Side-chain swaps in a nanobody against Omp10

The target was the outer membrane lipoprotein Omp10 from Rhizobiaceae.

Target sequence: MKIKASLVLIAAASLSACVSSPQPTRVSAPAQPQGVEGTWVDPNGIVSSFQAGTFNTRSSDSNTLLASGTYTSLSPTLVEINMTSLVRKTQSRVNCALVNPSQLNCTQDSGAQFSLTRRS

Starting nanobody, numbered sequentially along the chain: QWQLVESGGGLVQAGGSLRLSCTASGFTDDIFMMAWYRQTAGNEREWVAFIQVDGATKYAKSVKGRFTISRDNAKNTVYLQMNSLKPEDTAVYYCATFTIDDYNRVYRHWGQGTPVTVSS

Computed backbone of the complex, before any changes:
């Protein structure tokens, strides 16, 4: 009995188009504290923003820019801010310590102290 | 030591006008901005208008075109002219000053408030 039938079956296994390659869903891991990065508020309604070495202050209500400058991380919990007031056109330096993920304790060059609370 | 004295509130019919005034005295730090806020029962104070020392102004969307903030530098007085009043404008209106110290720290100071009632 001699019957060679080579039938090339087209494997319909081209279902690789049904691979949703999920980019790993970026489930927001519980937010690890990111040092000072983010927005912080004081009792006077002034919002401080730290982002990628840039520092700004704004009124929370009108979003008016009041000061701008830079910050340098001296340690994982300590930053130095050098800012220029757009109101006074003068510079000031402030050192802030991250005492917990939602609280900065800051000291001005004068020695005066104040605290900021993380906004979110 | 410092004072903010507001006046000009009262009862007015819808579509009517009122002019609020606020006189600042006794401040030792520079006042660089004055503002009007308002508050309804059970809510936070909301800003209404700002005026900077150079005369620049900003208004909340809900009052733009109807309210005008102005200042008299000789009297250290800020005004809020309120036209085309609506029942929704019923609130206690607060004067505020923003001062800045030698280290570029900003402080907000509140007046006592003046009630405005707009009847329908």
């Amino acid at each position: 009995m001699k019957i060679k039938a080579s039938l090339v079956l087209i494997a319909a296994a081209s279902l690789s188009a049904c691979v949703s390659s999920p980019q790993p869903t970026r489930v927001s891991a519980p937010a690890q504290p990111q040092g000072v990065e983010g927005t912080w508020v004081d009792p006077n309604g002034i919002v401080s923003s730290f982002q990628a070495g840039t520092f700004n202050t704004r009124s929370s209500d009108s979003n008016t820019l009041l000061a701008s400058g830079t910050y340098t991380s001296l340690s994982p919990t300590l930053v130095e801010i050098n800012m220029t007031s757009l109101v006074r056109k003068t510079q000031s330096r402030v050192n802030c310590a991250l005492v917990n993920p939602s609280q900065l304790n800051c000291t001005q060059d004068s020695g005066a102290q104040f605290s900021l609370t993380r906004r979110s | 030591q410092w004072q903010l004295v507001e006046s000009g509130g009262g009862l007015v019919q819808a579509g009517g006008s009122l002019r609020l005034s606020c006189t600042a005295s006794g401040f030792t730090d520079d006042i660089f901005m004055m503002a009007w806020y308002r508050q309804t029962a059970g809510n936070e104070r909301e800003w209404v208008a700002f005026i900077q020392v150079d005369g620049a102004t900003k208004y909340a969307k809900s009052v733009k075109g109807r309210f005008t903030i102005s200042r008299d530098n000789a009297k250290n007085t800020v005004y809020l002219q309120m036209n085309s009043l609506k029942p929704e404008d019923t609130a206690v209106y607060y004067c505020a000053t923003f001062t800045i110290d030698d280290y570029n720290r900003v402080y907000r100071h509140w007046g006592q408030g003046t009630p405005v009632t707009v009847s329908s």

All structures and all effects of sequence changes described here were predicted by computation, not measured.

The first design carried Q52F in the nanobody's CDR2, where Gln52 had only grazed the target's Thr64. It was predicted to bind more tightly than the starting nanobody, and the swap was kept. Phe52 packed against Thr64, probably because a flat ring offers the threonine methyl group a better surface than a flexible amide does.

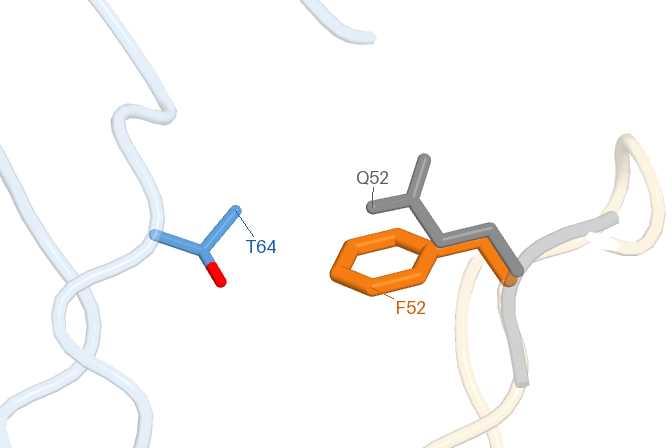
Q52F beside Thr64, with the old side chain in gray, the new one in orange and target residues in blue. These views use one predicted model apiece and draw its polar contacts as dashes; a bond that most other predictions lack is treated as absent in the text.

F52Y added a hydroxyl to the ring that now rested on the target's Thr64. Predicted binding was far weaker than for the best design so far, and Phe52 stayed. No reliable pose emerged, but the site may accommodate a longer, polar-tipped ring poorly.

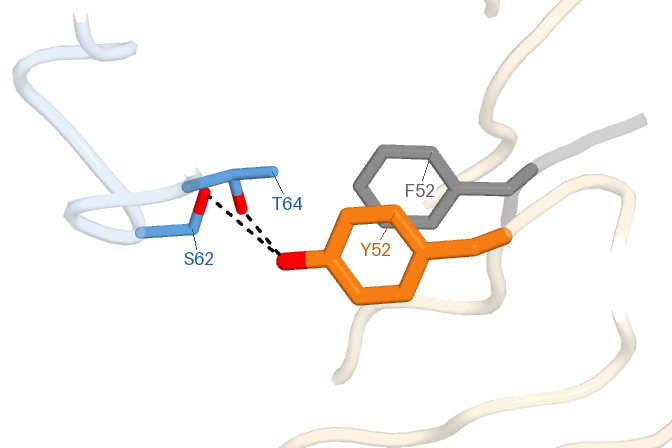
F52Y near the target's Ser62 and Thr64.

In CDR3, V106K replaced a valine that lay against the target's Ile46 and hydrogen-bonded through its backbone to Asn44. This design was predicted to bind much more weakly and was set aside. The complex could not be modelled with confidence; a long, charged lysine presumably suits the isoleucine surface less well than a compact, nonpolar valine.

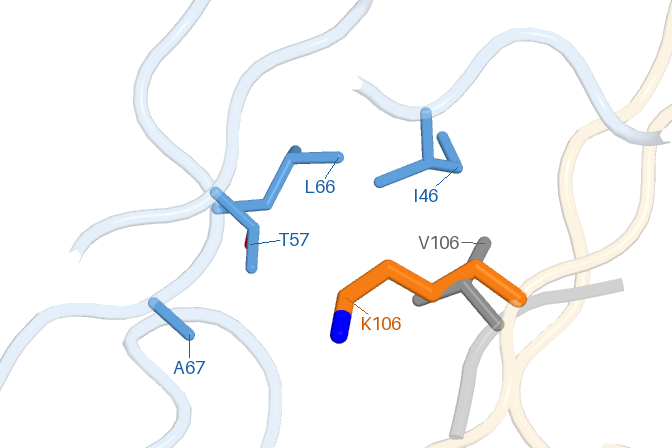
V106K among the target's Ile46, Thr57, Leu66 and Ala67.

I100D changed another CDR3 residue, an isoleucine that packed against Val87 and Arg88 of the target. Predicted affinity fell sharply, so Ile100 was retained. Aspartate might in principle pair with arginine, but no dependable pose was found. The position probably needs nonpolar contact with the valine and the arginine's hydrocarbon stem.

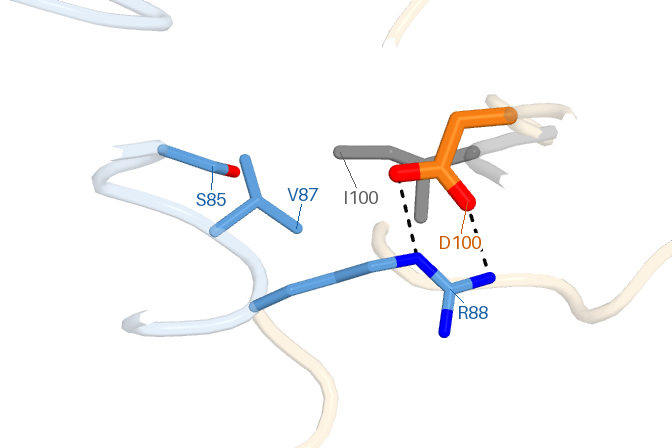
I100D near the target's Ser85, Val87 and Arg88.

V106P put proline in place of the valine that met the target's Ile46 and Asn44. The design was predicted to bind far more weakly, and valine remained. Its placement on the target was uncertain. Proline lacks an amide hydrogen and restricts the backbone, so it may have disturbed both the hydrogen bonding and the fit of this loop.

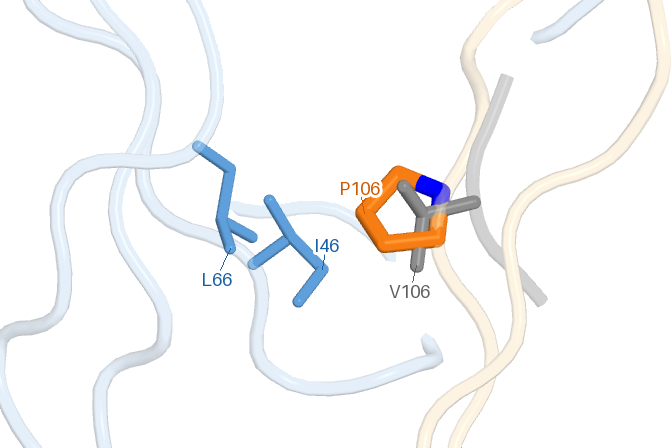
V106P beside the target's Ile46 and Leu66.

K58E reversed a charge in CDR2, where Lys58 lay along the target's Ser62 and hydrogen-bonded to that residue's backbone and to Thr64. Much weaker binding was predicted, and the swap was dropped. There was no trustworthy pose to inspect. Glutamate cannot donate hydrogen bonds as lysine does, and it may also have been repelled by the target's nearby Asp61.

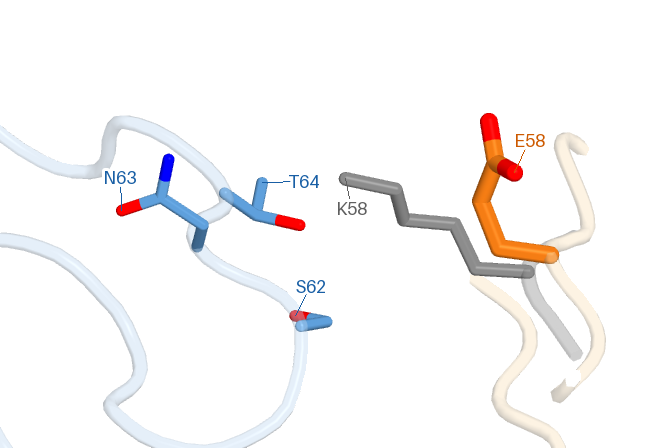
K58E near the target's Ser62, Asn63 and Thr64.

Y107S shortened a CDR3 tyrosine that made only glancing contact with the target's Asn44 and Gln108. This design was predicted to bind more tightly, and Y107S joined Q52F in the best design so far. Ser107 merely brushed Asn44, so the contacts do not explain the gain. A small side chain may have let the neighboring loop residues settle more easily.

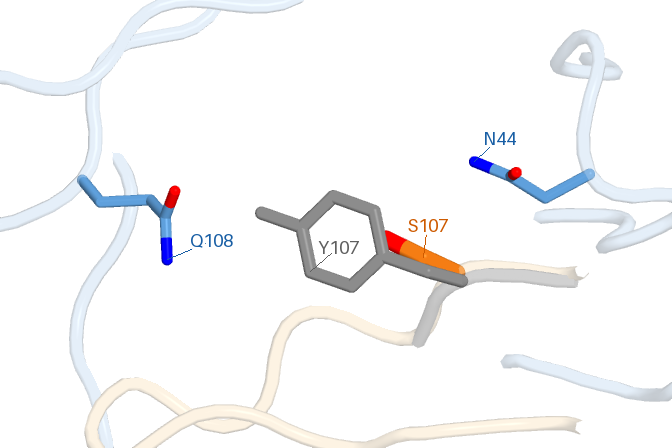
Y107S beside the target's Asn44 and Gln108.

D101Q altered a CDR3 aspartate whose backbone hydrogen-bonded to the target's Arg88. Modelled binding became far weaker, and Asp101 was kept. The variant had no reliable pose, and the old contact does not account for this, since glutamine has the same backbone. The aspartate perhaps helped shape the loop or supplied useful negative charge near the arginine.

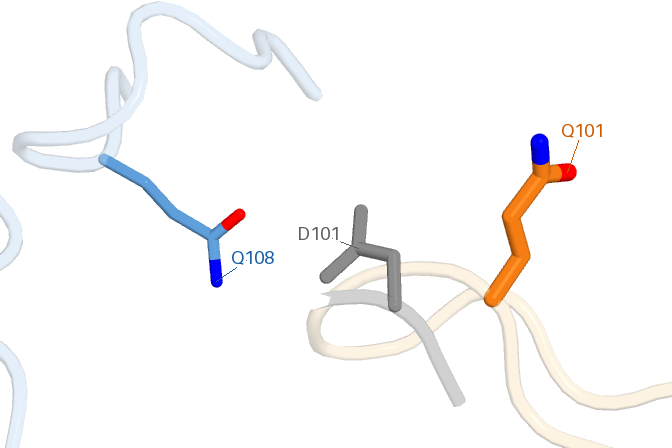
D101Q shown with the target's Gln108.

R108Q replaced the nanobody's Arg108, in CDR3. That residue formed a salt bridge with the target's Asp61, hydrogen-bonded to the backbone of Pro43, and held Asn44 through packing and a backbone hydrogen bond. The design was predicted to bind much more weakly and was discarded. It could not be placed confidently, plausibly because glutamine lacks the reach and the charged, hydrogen-donating tip of arginine.

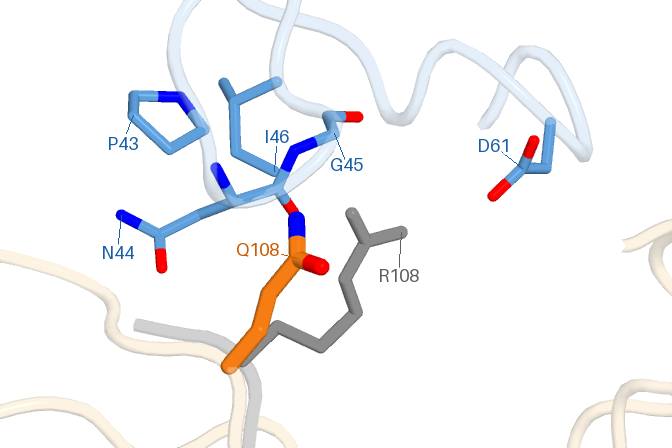
R108Q laid onto the earlier design's pose, with the target's Pro43, Asn44, Gly45, Ile46 and Asp61.

N104Y exchanged a CDR3 asparagine that packed against the target's Ser85 and Ser92 and hydrogen-bonded to Arg88, Thr90 and Ser92. A large loss of predicted affinity followed, and Asn104 stayed. No convincing complex was obtained. A short amide can both donate and accept hydrogen bonds at close quarters, an arrangement that tyrosine probably could not reproduce.

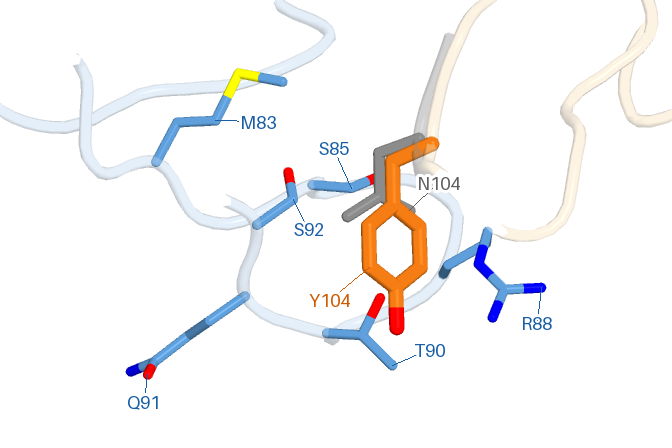
N104Y laid onto the earlier design's pose, with target residues including Ser85, Arg88, Thr90 and Ser92.

K58F put a ring in place of the CDR2 lysine, which at this stage touched the target's Ser62 and hydrogen-bonded to Thr64. The design was predicted to bind far more weakly and was not taken forward. Its pose was unresolved. Since a neutral ring and an acid both fared badly, the likelier common cause was loss of lysine's flexible, positively charged donor.

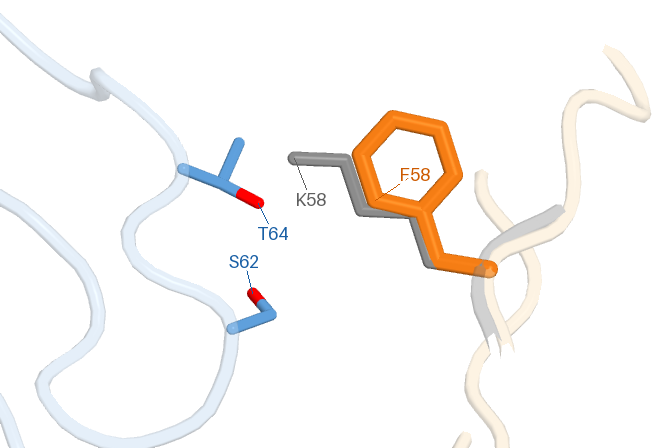
K58F laid onto the earlier design's pose, beside the target's Ser62 and Thr64.

F52Y was then made in the design containing Ser107, where Phe52 still rested on the target's Thr64. Predicted binding was again much weaker, and phenylalanine was retained. Tyr52 kept the packing and added a hydrogen bond to Thr64. Elsewhere, the target's Arg88 gained a salt bridge with the nanobody's Asp30 but lost its hydrogen bond to Asn104. Accommodating the hydroxyl may have shifted the interface at a cost the new bonds did not repay.

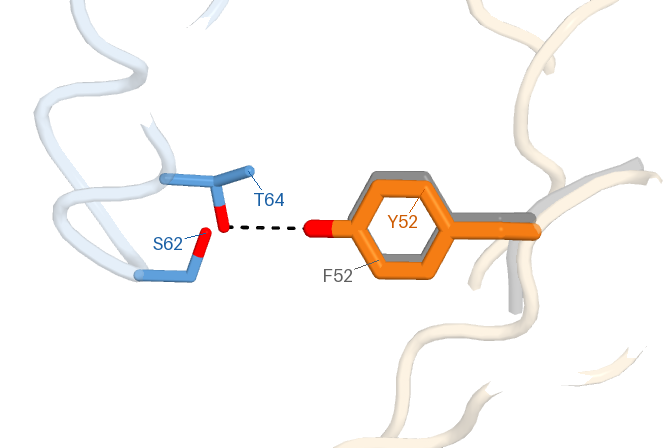
F52Y with the target's Ser62 and Thr64.

F50T removed a CDR2 ring that lay against the target's Asp61 and Ser62. Tighter binding was predicted, making F50T/Q52F/Y107S the best design so far. Thr50 scarcely reached either residue, so added contact was not the explanation. This acidic, polar loop of the target may sit more comfortably beside a small polar side chain than against a bulky hydrophobic one.

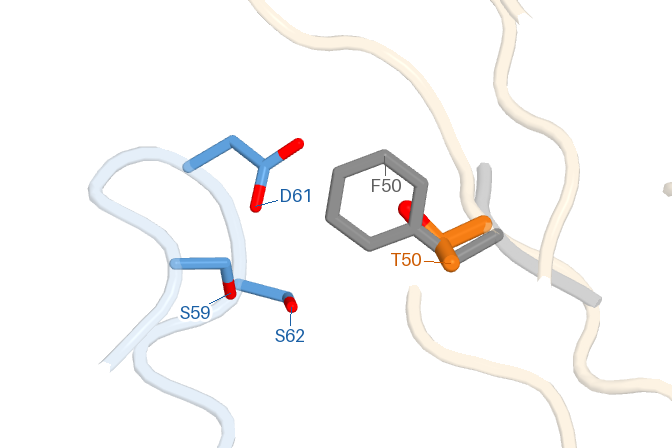
F50T near the target's Ser59, Asp61 and Ser62.

R108Y replaced the CDR3 arginine, which still engaged the target's Pro43 and Asn44 but no longer formed a salt bridge with Asp61. The design was predicted to bind far more weakly, so Arg108 stayed. No pose could be assigned with confidence. The arginine's value apparently went beyond that salt bridge, perhaps lying in its fit along Asn44 and its bond to the Pro43 backbone.

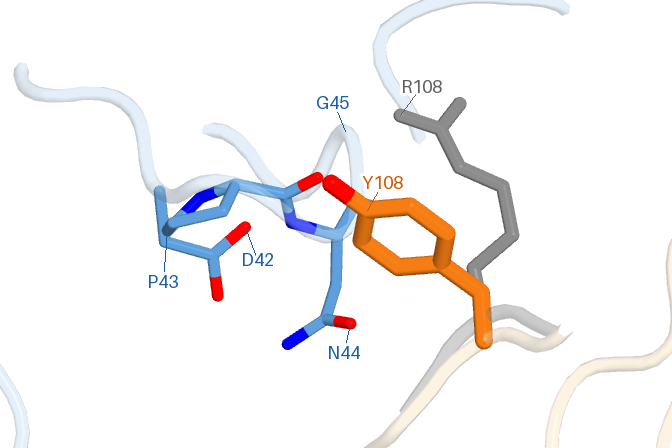
R108Y laid onto the earlier design's pose, with the target's Asp42, Pro43, Asn44 and Gly45.

V106F enlarged the valine that contacted the target's Ile46 and Asn44. Predicted affinity dropped steeply, and the swap was rejected. Phe106 reached Ile46, Thr57, Leu66 and Val87 on the target but lost the backbone bond to Asn44. The nanobody's Asp30 and Ile100 gained bonds to the target's Arg88, while its Asn104 lost the bond to Arg88 and the packing against Ser92, and its Tyr103 left Asp109. The ring probably displaced the loop. Together with lysine and proline, it suggested a need for valine's particular size and shape.

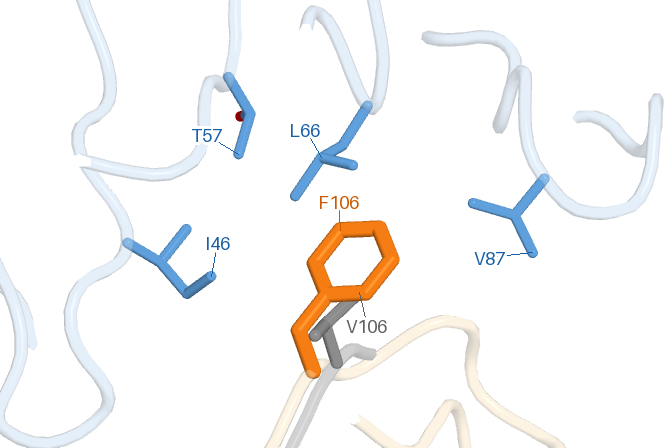
V106F among the target's Ile46, Thr57, Leu66 and Val87.

R108Q was repeated with Thr50 present, removing the arginine that met the target's Pro43 and Asn44. Much weaker binding was once more predicted, and arginine was kept. The nanobody adopted a different pose, in which the new glutamine only skimmed the target's Gly111 and Gln113. This was consistent with Arg108 helping to fix the nanobody's orientation.

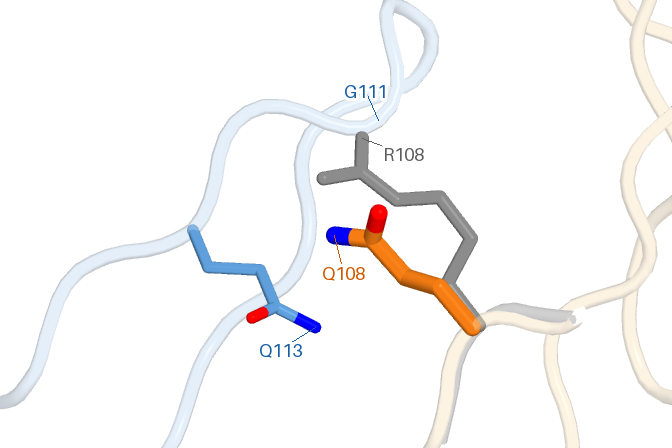
R108Q with the old binder laid onto the new pose, near the target's Gly111 and Gln113.

D102G removed a CDR3 side chain that formed a salt bridge with the target's Arg88. Predicted binding was essentially unchanged, and the best design so far kept Asp102. Gly102 hardly contacted Arg88, which suggests that the bridge contributed little overall, as is common when water competes for charged groups.

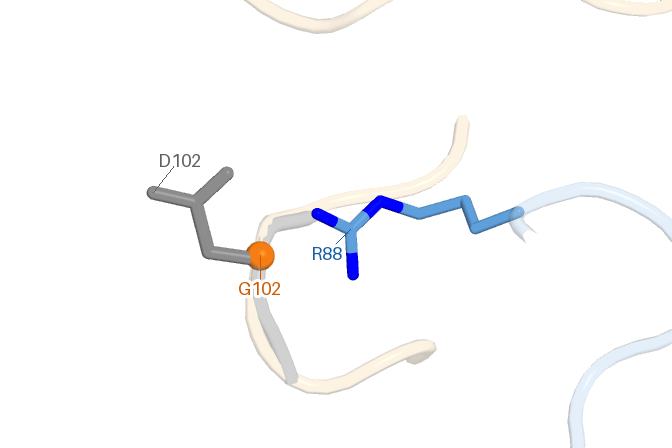
D102G beside the target's Arg88.

N104I substituted a hydrocarbon side chain for the asparagine bonded to the target's Arg88, Thr90 and Ser92. This design was predicted to bind far more weakly and was set aside. The pose changed, with Ile104 lying against the target's Thr77, Ala97 and Val99 instead. Isoleucine is close to asparagine in size, so loss of the amide's hydrogen bonds explains this result and the tyrosine result more plausibly than bulk alone.

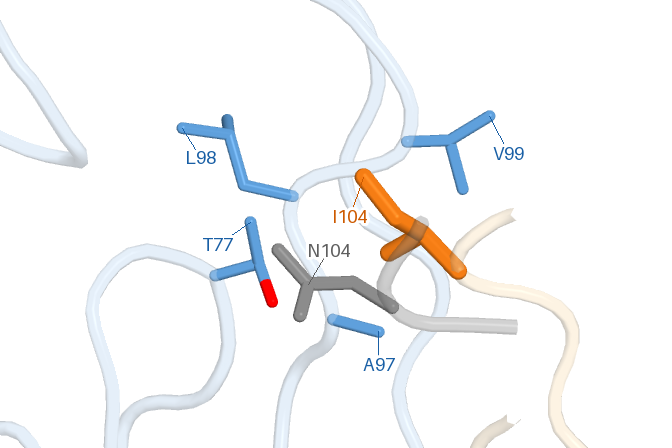
N104I with the old binder laid onto the new pose, near the target's Thr77, Ala97, Leu98 and Val99.

The best design overall was F50T/Q52F/Y107S. It was predicted to bind far more tightly than the starting nanobody, and its interface was modelled with confidence.

Final sequence: QWQLVESGGGLVQAGGSLRLSCTASGFTDDIFMMAWYRQTAGNEREWVATIFVDGATKYAKSVKGRFTISRDNAKNTVYLQMNSLKPEDTAVYYCATFTIDDYNRVSRHWGQGTPVTVSS

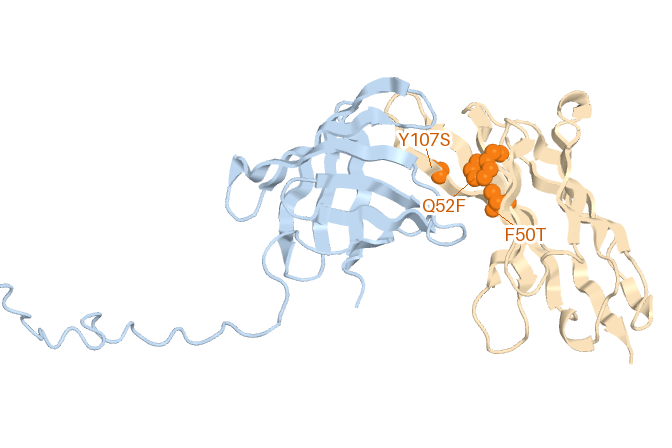
The whole final complex, with the target in pale blue, the nanobody in pale orange and the side chains that differ from the start as orange spheres.

Against Omp10, the predictions favor an interface carried largely by CDR3. They favor nonpolar Ile100 against the target's Val87 and Arg88, compact Val106 against Ile46, the amide of Asn104 among Arg88, Thr90 and Ser92, and Arg108 along Pro43 and Asn44. In the nanobody, aspartate is preferred to glutamine at position 101, whereas the Asp102 side chain appears dispensable. Its Phe32, Tyr37, Trp47, Tyr103 and Arg105 also contact the target in the model, but were not varied.

In CDR2, the predictions favor Phe52 against the target's Thr64 and Lys58 beside Ser62 and Thr64. Small polar residues are preferred to aromatic rings at nanobody positions 50 and 107. The changes to avoid are a ring hydroxyl at 52, an acid or ring at 58, an acid at 100, charge, proline or extra bulk at 106, and loss of Asn104 or Arg108. Added contacts did not ensure tighter predicted binding when existing ones were disturbed.